# Side-chain substitutions in a minibinder against a fungal peptidase A1 protein

The target was a peptidase A1 domain-containing protein from Austropuccinia psidii MF-1.

Target sequence: MKTKPNRGNGYTAGSSCITEVVINNKPTKPLLDPGAFFSCVGKSFLKTCVPNFEDHLLPSDGIKFNSASNPMRALGIFQRNIIFPHINGNLRITVELFVMENCSSTHFILGNDYLIMYGIDLHNNKDRYFTIGANKHQTFSFYHLKDRLE

Starting binder sequence: MKKEYEELKAFMKENIERLKNEEFDDKSHLEMQRKLKEAIMRLKEVSKAIGKDITKEEVEELNELLKEFREEFQEVSFKLQEEDGDGFLPN

Modelled complex:
């Protein structure tokens, strides 16, 4: 505590729920974001990770984004397995992420839709970790927080 | 919103029974994922009616059903992963 009382000062500390997973056979660092309901990824960032992603998009017809304060246009749905690596056994979830044209984020974003669906519990106290589903003994680490605490 | 409460309750109970009693593969499990996402969204809307024509107890009941729904969904997901042998799944 005394060596690092606040990570960024104020409201930026909660946005550090970044972890490392495997998507499309590549290590990637999604943001686990309980402030967002829909899970998504920006087009520009996705292009850097999956250059041919447009060939594999699912249609997003019939899905409506209800927010004047967050008007986002979906190009389609990027469906992939996310593999959470763990020494005690990798854990896989299948996600359908909205591909957003006007999103500048450099992260795949897992919002509340998947956090609730898979029971992903975020623990943001002195020991920052998360768990998935009912197995509370298998804990996963947030990527950048540990590297900066020391 | 009382009609939506009754329909959502029945929707969740039906899909819970399917998860317990049917065999699932990757395709049917993904379809169930979409149904679970629908239930989460509909429960969010019903919850806005607390204090109008929906009681706190009714929302608590739906939340317990949602918990059971997602737990059964997760159990099936876990079984399917064990059948795959824990390898990476390329796209």
């Amino acid at each position: 505590m005394k060596t690092k009382p606040n990570r960024g000062n104020g409201y930026t500390a909660g946005s550090s729920c970044i972890t490392e997973v495997v998507i499309n056979n590549k290590p990637t660092k999604p943001l686990l974001d309980p402030g967002a309901f829909f899970s998504c990824v920006g087009k520009s960032f996705l292009k850097t990770c999956v250059p041919n992603f447009e060939d594999h998009l699912l249609p997003s017809d019939g899905i409506k984004f209800n927010s004047a304060s967050n008007p986002m246009r979906a190009l389609g749905i990027f469906q992939r397995n996310i593999i959470f690596p763990h020494i005690n056994g990798n854990l896989r979830i299948t996600v359908e992420l909205f591909v957003m044209e006007n999103c500048s984020s450099t992260h795949f974003i897992l919002g509340n839709d998947y956090l609730i669906m898979y029971g992903i519990d975020l623990h943001n106290n002195k020991d920052r970790y998360f768990t998935i589903g009912a197995n509370k003994h298998q804990t996963f680490s947030f990527y950048h927080l540990k590297d900066r605490l020391e | 919103m009382k009609k939506e409460y009754e329909e959502l309750k029945a929707f969740m109970k039906e899909n819970i029974e399917r998860l317990k009693n049917e065999e699932f593969d990757d395709k049917s499990h993904l379809e169930m994922q979409r149904k679970l996402k629908e239930a989460i969204m509909r429960l969010k809307e019903v919850s806005k009616a607390i204090g109008k024509d929906i009681t706190k107890e009714e929302v608590e009941e739906l939340n317990e059903l949602l918990k059971e729904f997602r737990e059964e969904f997760q159990e099936v997901s876990f079984k399917l992963q064990e059948e795959d042998g824990d390898g990476f799944l390329p796209n």

All structures and effects described here were computed by a prediction model, not measured.

## Design 1: p.Phe88His

Predicted affinity was essentially unchanged by p.Phe88His, so the starting binder remained the parent. Phe88, in a binder loop, only grazed target Asn90, and histidine made no lasting contact. The phenyl ring apparently contributed little.

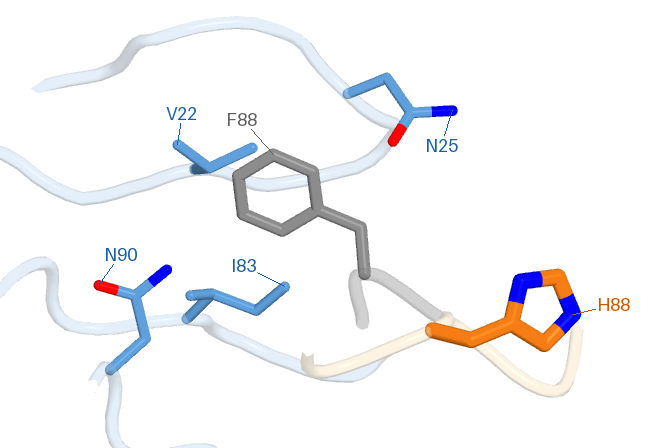
The p.Phe88His site near target Ile83 and Asn90, with the old side chain gray, the new one orange and target residues blue. These views use one predicted model apiece and draw its polar contacts as dashes; the discussion ignores those that don't recur across predictions.

## Design 2: p.Gln81Tyr

With p.Gln81Tyr, predicted affinity fell, and the substitution was dropped. Gln81, in binder helix 3, hydrogen-bonded to the backbone of Arg92 in a target strand. Tyrosine still lay against Arg92 but lost that bond, which probably outweighed a new salt bridge between binder Asp26 and Arg92.

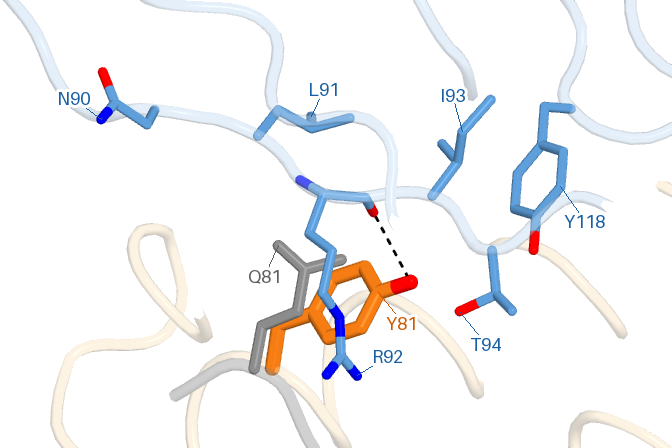
The p.Gln81Tyr site with target Leu91, Arg92 and Ile93.

## Design 3: p.Arg34Tyr

The model rated p.Arg34Tyr much less likely to bind than the parent. In binder helix 2, Arg34 formed a salt bridge with target Glu96, whereas the uncharged tyrosine offered a hydrogen bond and packing. Binder Lys37 also lost its salt bridge to target Asp113, though it gained a hydrogen bond to Tyr114, and binder Ile40 left target Phe37. Losing two charge pairs plausibly explained much of the drop.

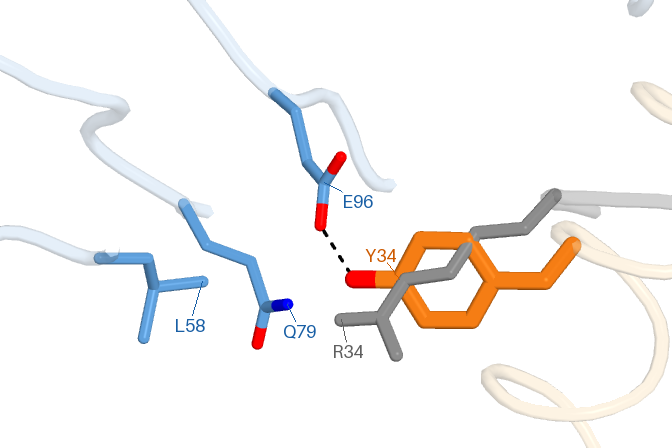
The p.Arg34Tyr site with target Leu58, Gln79 and Glu96.

## Design 4: p.Gln81Met

Predicted affinity was far lower with p.Gln81Met. Methionine touched target Leu91 as well as Arg92, but had no amide to bond with the Arg92 backbone. Both replacements of Gln81 lost this bond, suggesting that packing could not make up for it.

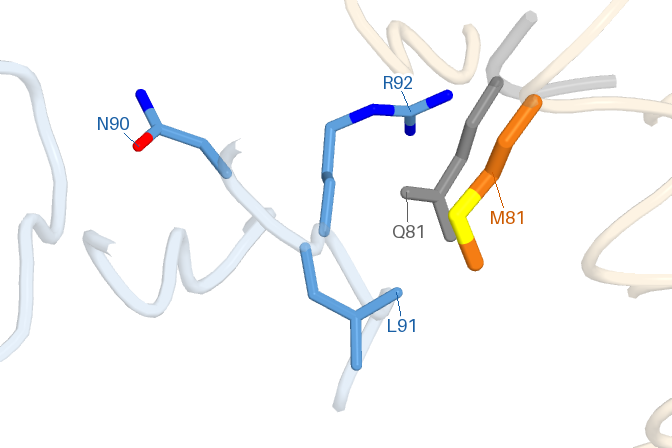
The p.Gln81Met site with target Asn90, Leu91 and Arg92.

## Design 5: p.Leu30Gln

The p.Leu30Gln design was less likely to bind, by the model, and was set aside. Leu30, in binder helix 2, rested against target Glu96, and glutamine exchanged that packing for a hydrogen bond. A bond that must compete with water may have been worth less than the nonpolar contact.

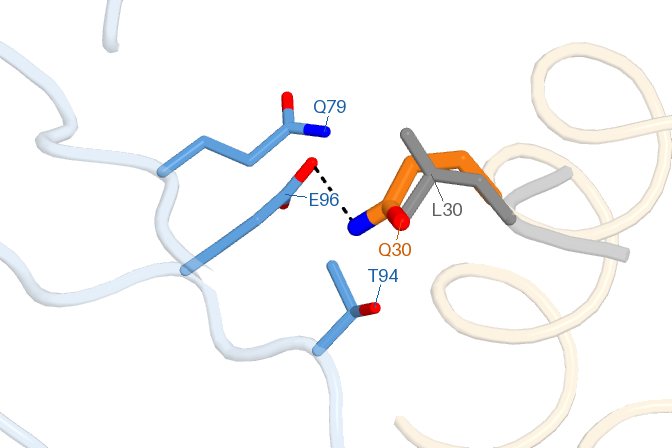
The p.Leu30Gln site with target Gln79, Thr94 and Glu96.

## Design 6: p.Leu36Ile

Substitution p.Leu36Ile left predicted affinity about level, and the parent stayed. From binder helix 2, either isomer reached Met117 in a target helix. Binder Lys37 gained a hydrogen bond to target Tyr114 and binder Ile40 lost contact with Met117, with no evident net effect.

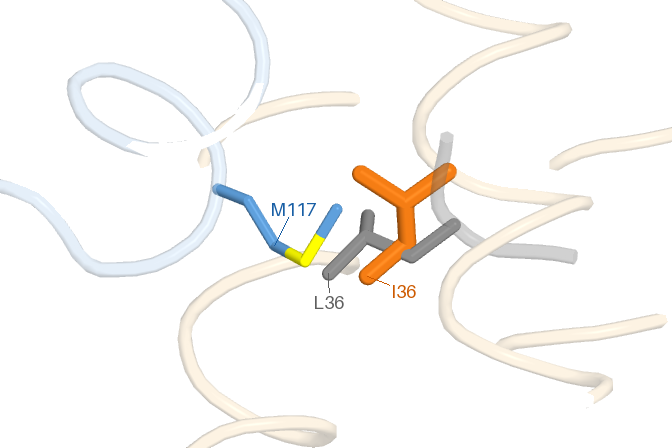
The p.Leu36Ile site with target Met117.

## Design 7: p.Gln33Lys

With p.Gln33Lys, the binder was far less likely to bind, by the model. Gln33, in binder helix 2, hydrogen-bonded to the target's Thr94 backbone, Tyr114 and Tyr118, while nestling against Tyr114 and Met117. The lysine design could not be placed reliably, so its contacts were unknown. An amide both donates and accepts hydrogen bonds, and a charged side chain that only donates probably suited this site poorly.

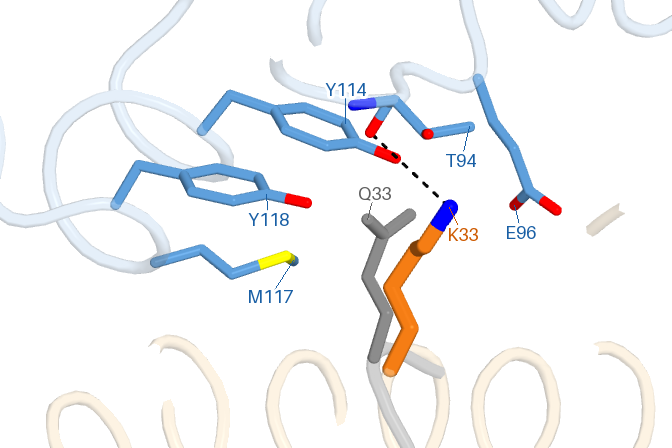
The p.Gln33Lys site with target Thr94, Tyr114, Met117 and Tyr118.

## Design 8: p.Ile40Tyr

Predicted affinity dropped sharply with p.Ile40Tyr. Ile40, in binder helix 2, met a hydrophobic patch formed by target Phe37, Ile116 and Met117. Tyrosine kept only Phe37, perhaps because its long, hydroxyl-tipped ring fitted the space badly. A new contact between binder Phe78 and target Gly133 did not compensate.

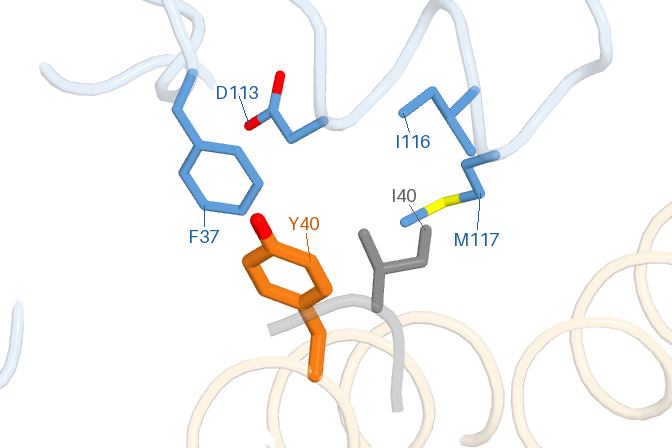
The p.Ile40Tyr site with target Phe37, Ile116 and Met117.

## Design 9: p.Met41Phe

Predicted affinity rose with p.Met41Phe, and this design became the parent. Met41, in binder helix 2, touched only target Phe37, while phenylalanine reached Phe37, Phe38 and Phe65. A rigid ring probably filled this cluster of aromatic loop residues better than a flexible chain. Binder Lys37 also gained its hydrogen bond to target Tyr114, but that had appeared in Designs 3 and 6 without an overall gain.

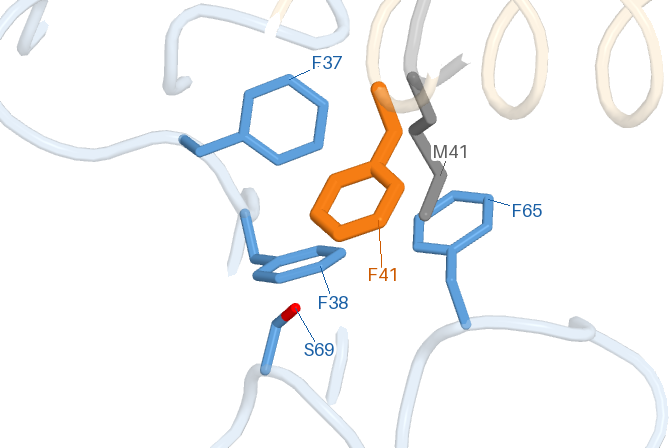
The p.Met41Phe site with target Phe37, Phe38 and Phe65.

## Design 10: p.Gln33Leu

Against the new parent, p.Gln33Leu had much lower predicted affinity. Leucine lay against target Thr94, Tyr114 and Met117 but could not make glutamine's hydrogen bonds. The binder shifted on the target, and its Lys37 lost the bond to Tyr114. Together with the lysine result, this suggested that the amide helped hold the binder in place.

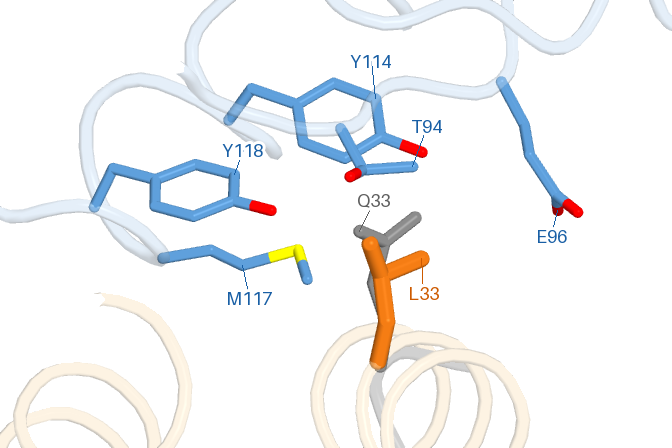
The p.Gln33Leu site with target Thr94, Tyr114, Met117 and Tyr118.

## Design 11: p.Ile40Leu

There was little change in predicted affinity with p.Ile40Leu, and it was not kept. Leucine retained target Phe37 and Ile116 and traded Met117 for Asp113. Given the tyrosine result, a medium-sized aliphatic side chain seemed to matter more here than its exact branching.

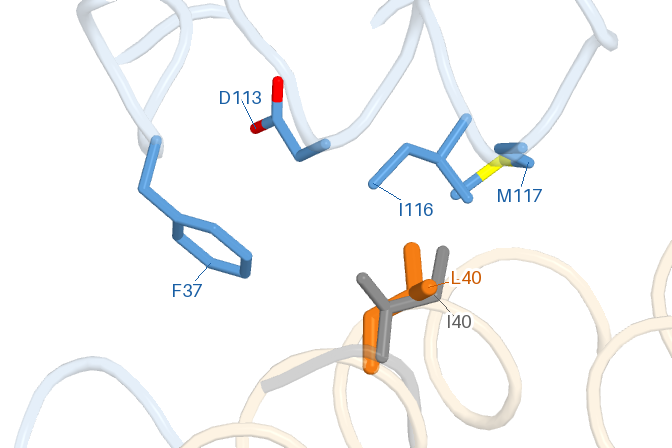
The p.Ile40Leu site with target Phe37, Asp113, Ile116 and Met117.

## Design 12: p.Phe78Leu

The model judged p.Phe78Leu less likely to bind. Phe78, in binder helix 3, leaned on target Leu91, whereas leucine held no stable contact, presumably for lack of reach. Binder Arg70 gained a contact with target Met117, but this did not offset the loss.

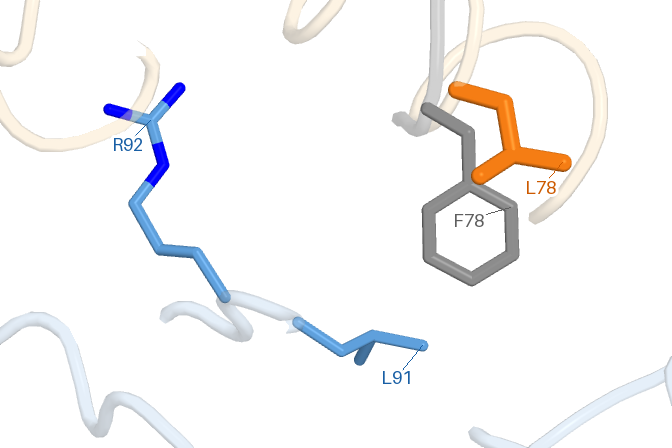
The p.Phe78Leu site with target Leu91 and Arg92.

## Design 13: p.Gln74Lys

Substitution p.Gln74Lys lowered predicted affinity greatly. Gln74, in binder helix 3, hydrogen-bonded to the backbone of target Met117 and lay against Tyr118. Lysine kept only the Tyr118 contact. The missing bond was a likely cause, possibly compounded by placing a charge beside nonpolar surface.

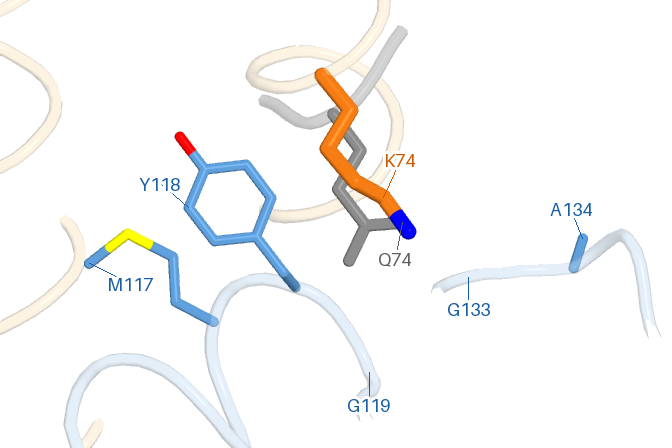
The p.Gln74Lys site with target Met117, Tyr118 and Gly119.

## Design 14: p.Ser77Phe

The p.Ser77Phe design was more likely to bind, by the model, and became the parent, retaining Phe41. Ser77, in binder helix 3, scarcely reached target Tyr118. Phenylalanine contacted Arg92, Ile93 and Tyr118, apparently filling unused space between a target strand and helix.

Elsewhere, binder Asp26 gained a salt bridge to target Arg92, binder Leu30 reached target Thr94, and binder Phe78 reached target Ile132. Binder Phe73 lost contact with target Met117. Some of the benefit may therefore have been indirect.

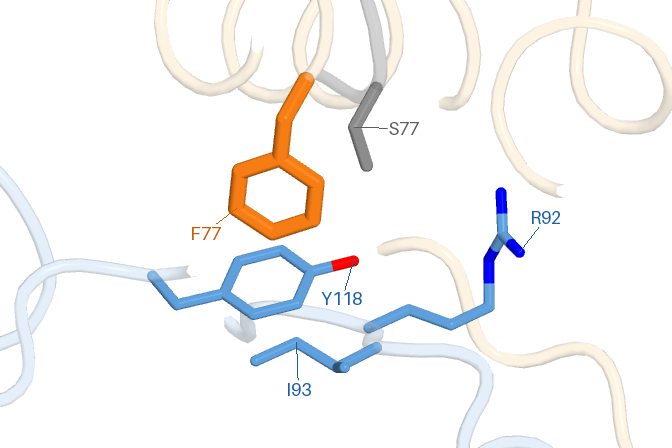
The p.Ser77Phe site with target Arg92, Ile93 and Tyr118.

## Design 15: p.Pro90Ser

Predicted affinity held about steady with p.Pro90Ser, so the parent was retained. Pro90, in the loop ending the binder, had no persistent target contact, while serine hydrogen-bonded to target Asn81. A bond from a presumably mobile tail seemed to add little.

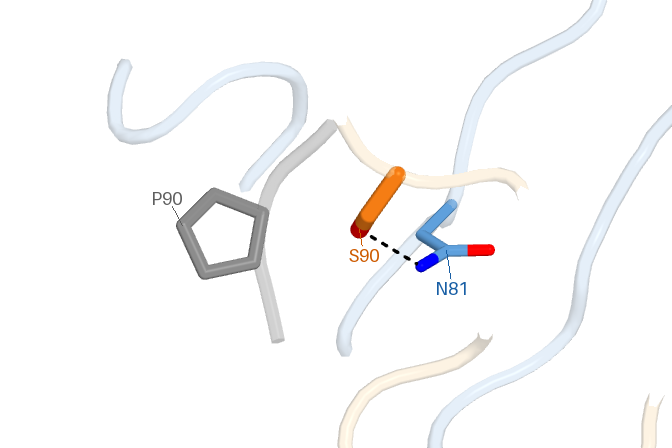
The p.Pro90Ser site with target Asn81, the old binder overlaid on the new pose.

## Design 16: p.Arg34Ile

For p.Arg34Ile, predicted affinity was lower than the parent's. Isoleucine only brushed target Glu96, and binder Lys37 lost its hydrogen bond to target Tyr114. Both replacements of Arg34 removed the salt bridge to Glu96, pointing to a preference for a long, positively charged side chain.

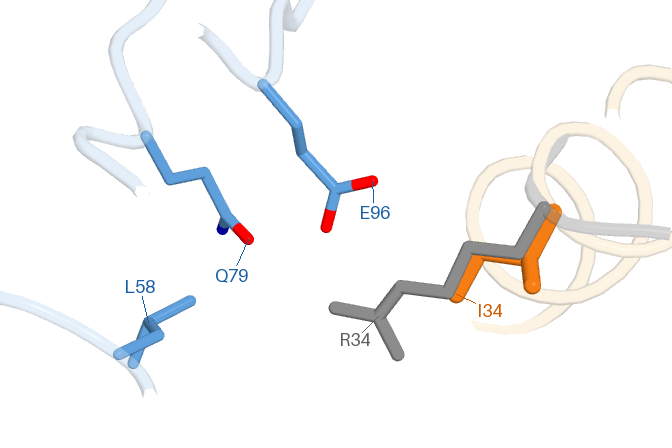
The p.Arg34Ile site with target Leu58, Gln79 and Glu96.

## Design 17: p.Phe41Trp

The model found p.Phe41Trp about as likely to bind as the parent, which stayed. Tryptophan kept target Phe37, Phe38 and Phe65 but lost a contact that Phe41 made with Ala68 in this parent. Binder Phe73 regained target Met117. The aromatic cluster seemed to accept either ring without rewarding extra size.

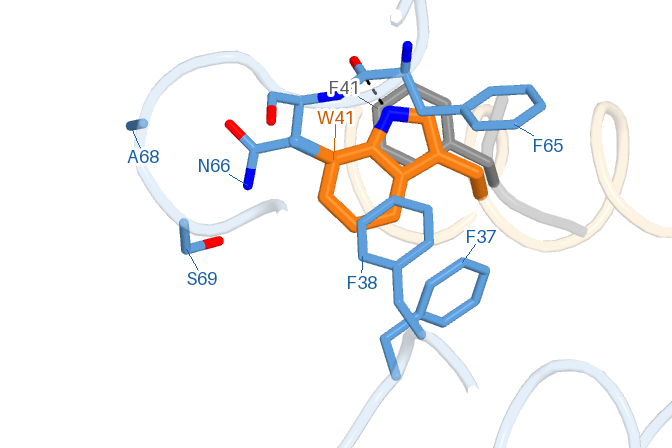
The p.Phe41Trp site with target Phe37, Phe38, Phe65 and Ala68.

## Design 18: p.Leu89Arg

Substitution p.Leu89Arg made no appreciable difference to predicted affinity and was not adopted. Neither side chain at this binder loop position engaged the target consistently, which probably explained why so large a chemical change was tolerated.

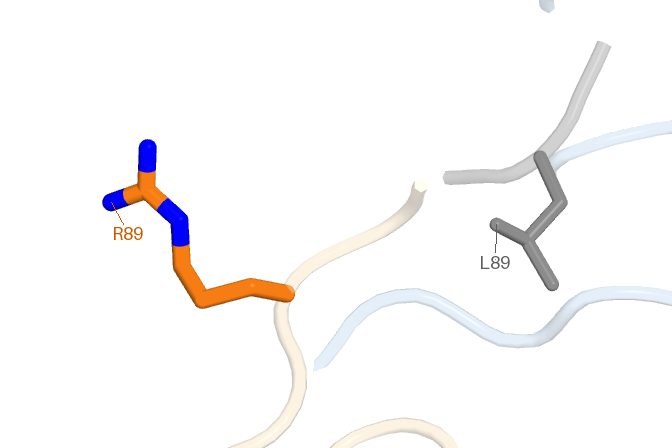
The p.Leu89Arg site, with the old binder overlaid on the new pose and no target residue near enough to draw.

## The final design and the target's preferences

The best binder was Design 14, carrying p.Met41Phe/p.Ser77Phe. Its predicted affinity was far higher than that of the starting binder, and its interface was modelled with confidence.

Final binder sequence: MKKEYEELKAFMKENIERLKNEEFDDKSHLEMQRKLKEAIFRLKEVSKAIGKDITKEEVEELNELLKEFREEFQEVFFKLQEEDGDGFLPN

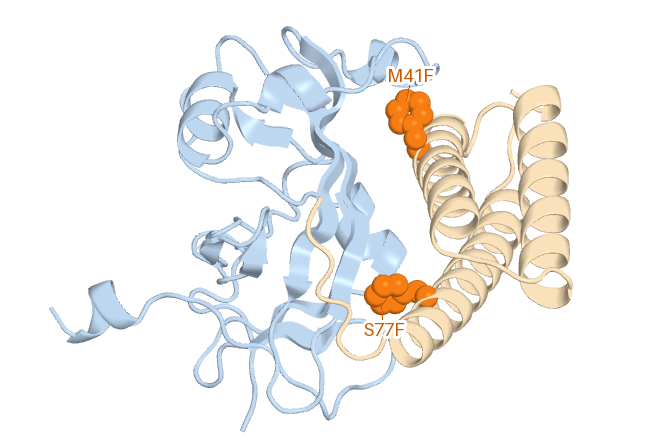
The final complex, with the target pale blue, the binder pale orange and the side chains at positions 41 and 77 as orange spheres.

The predictions favored binder helices 2 and 3 anchored by glutamines at 33, 74 and 81, which hydrogen-bonded to the target backbone at Thr94, Met117 and Arg92, respectively. They also favored binder Arg34 opposite target Glu96. Other salt bridges, from binder Lys37 to target Asp113 and from binder Asp26 and Asp84 to target Arg92, were present but never tested directly.

Around these anchors, the model preferred nonpolar side chains sized to the space. Binder position 41 suited phenylalanine or tryptophan against target Phe37, Phe38 and Phe65. Phenylalanine suited position 77, against target Arg92, Ile93 and Tyr118, and position 78, against target Leu91. Leucine or isoleucine served at binder positions 36 and 40, and leucine was preferred to glutamine at 30.

The predictions argued against replacing the anchoring glutamines, removing the charge at binder position 34, putting tyrosine at 40 or shrinking 78. Substitutions at binder loop positions 88 to 90 made little difference. The predicted gains came from placing aromatic rings where the binder had made little contact, while leaving its polar anchors intact.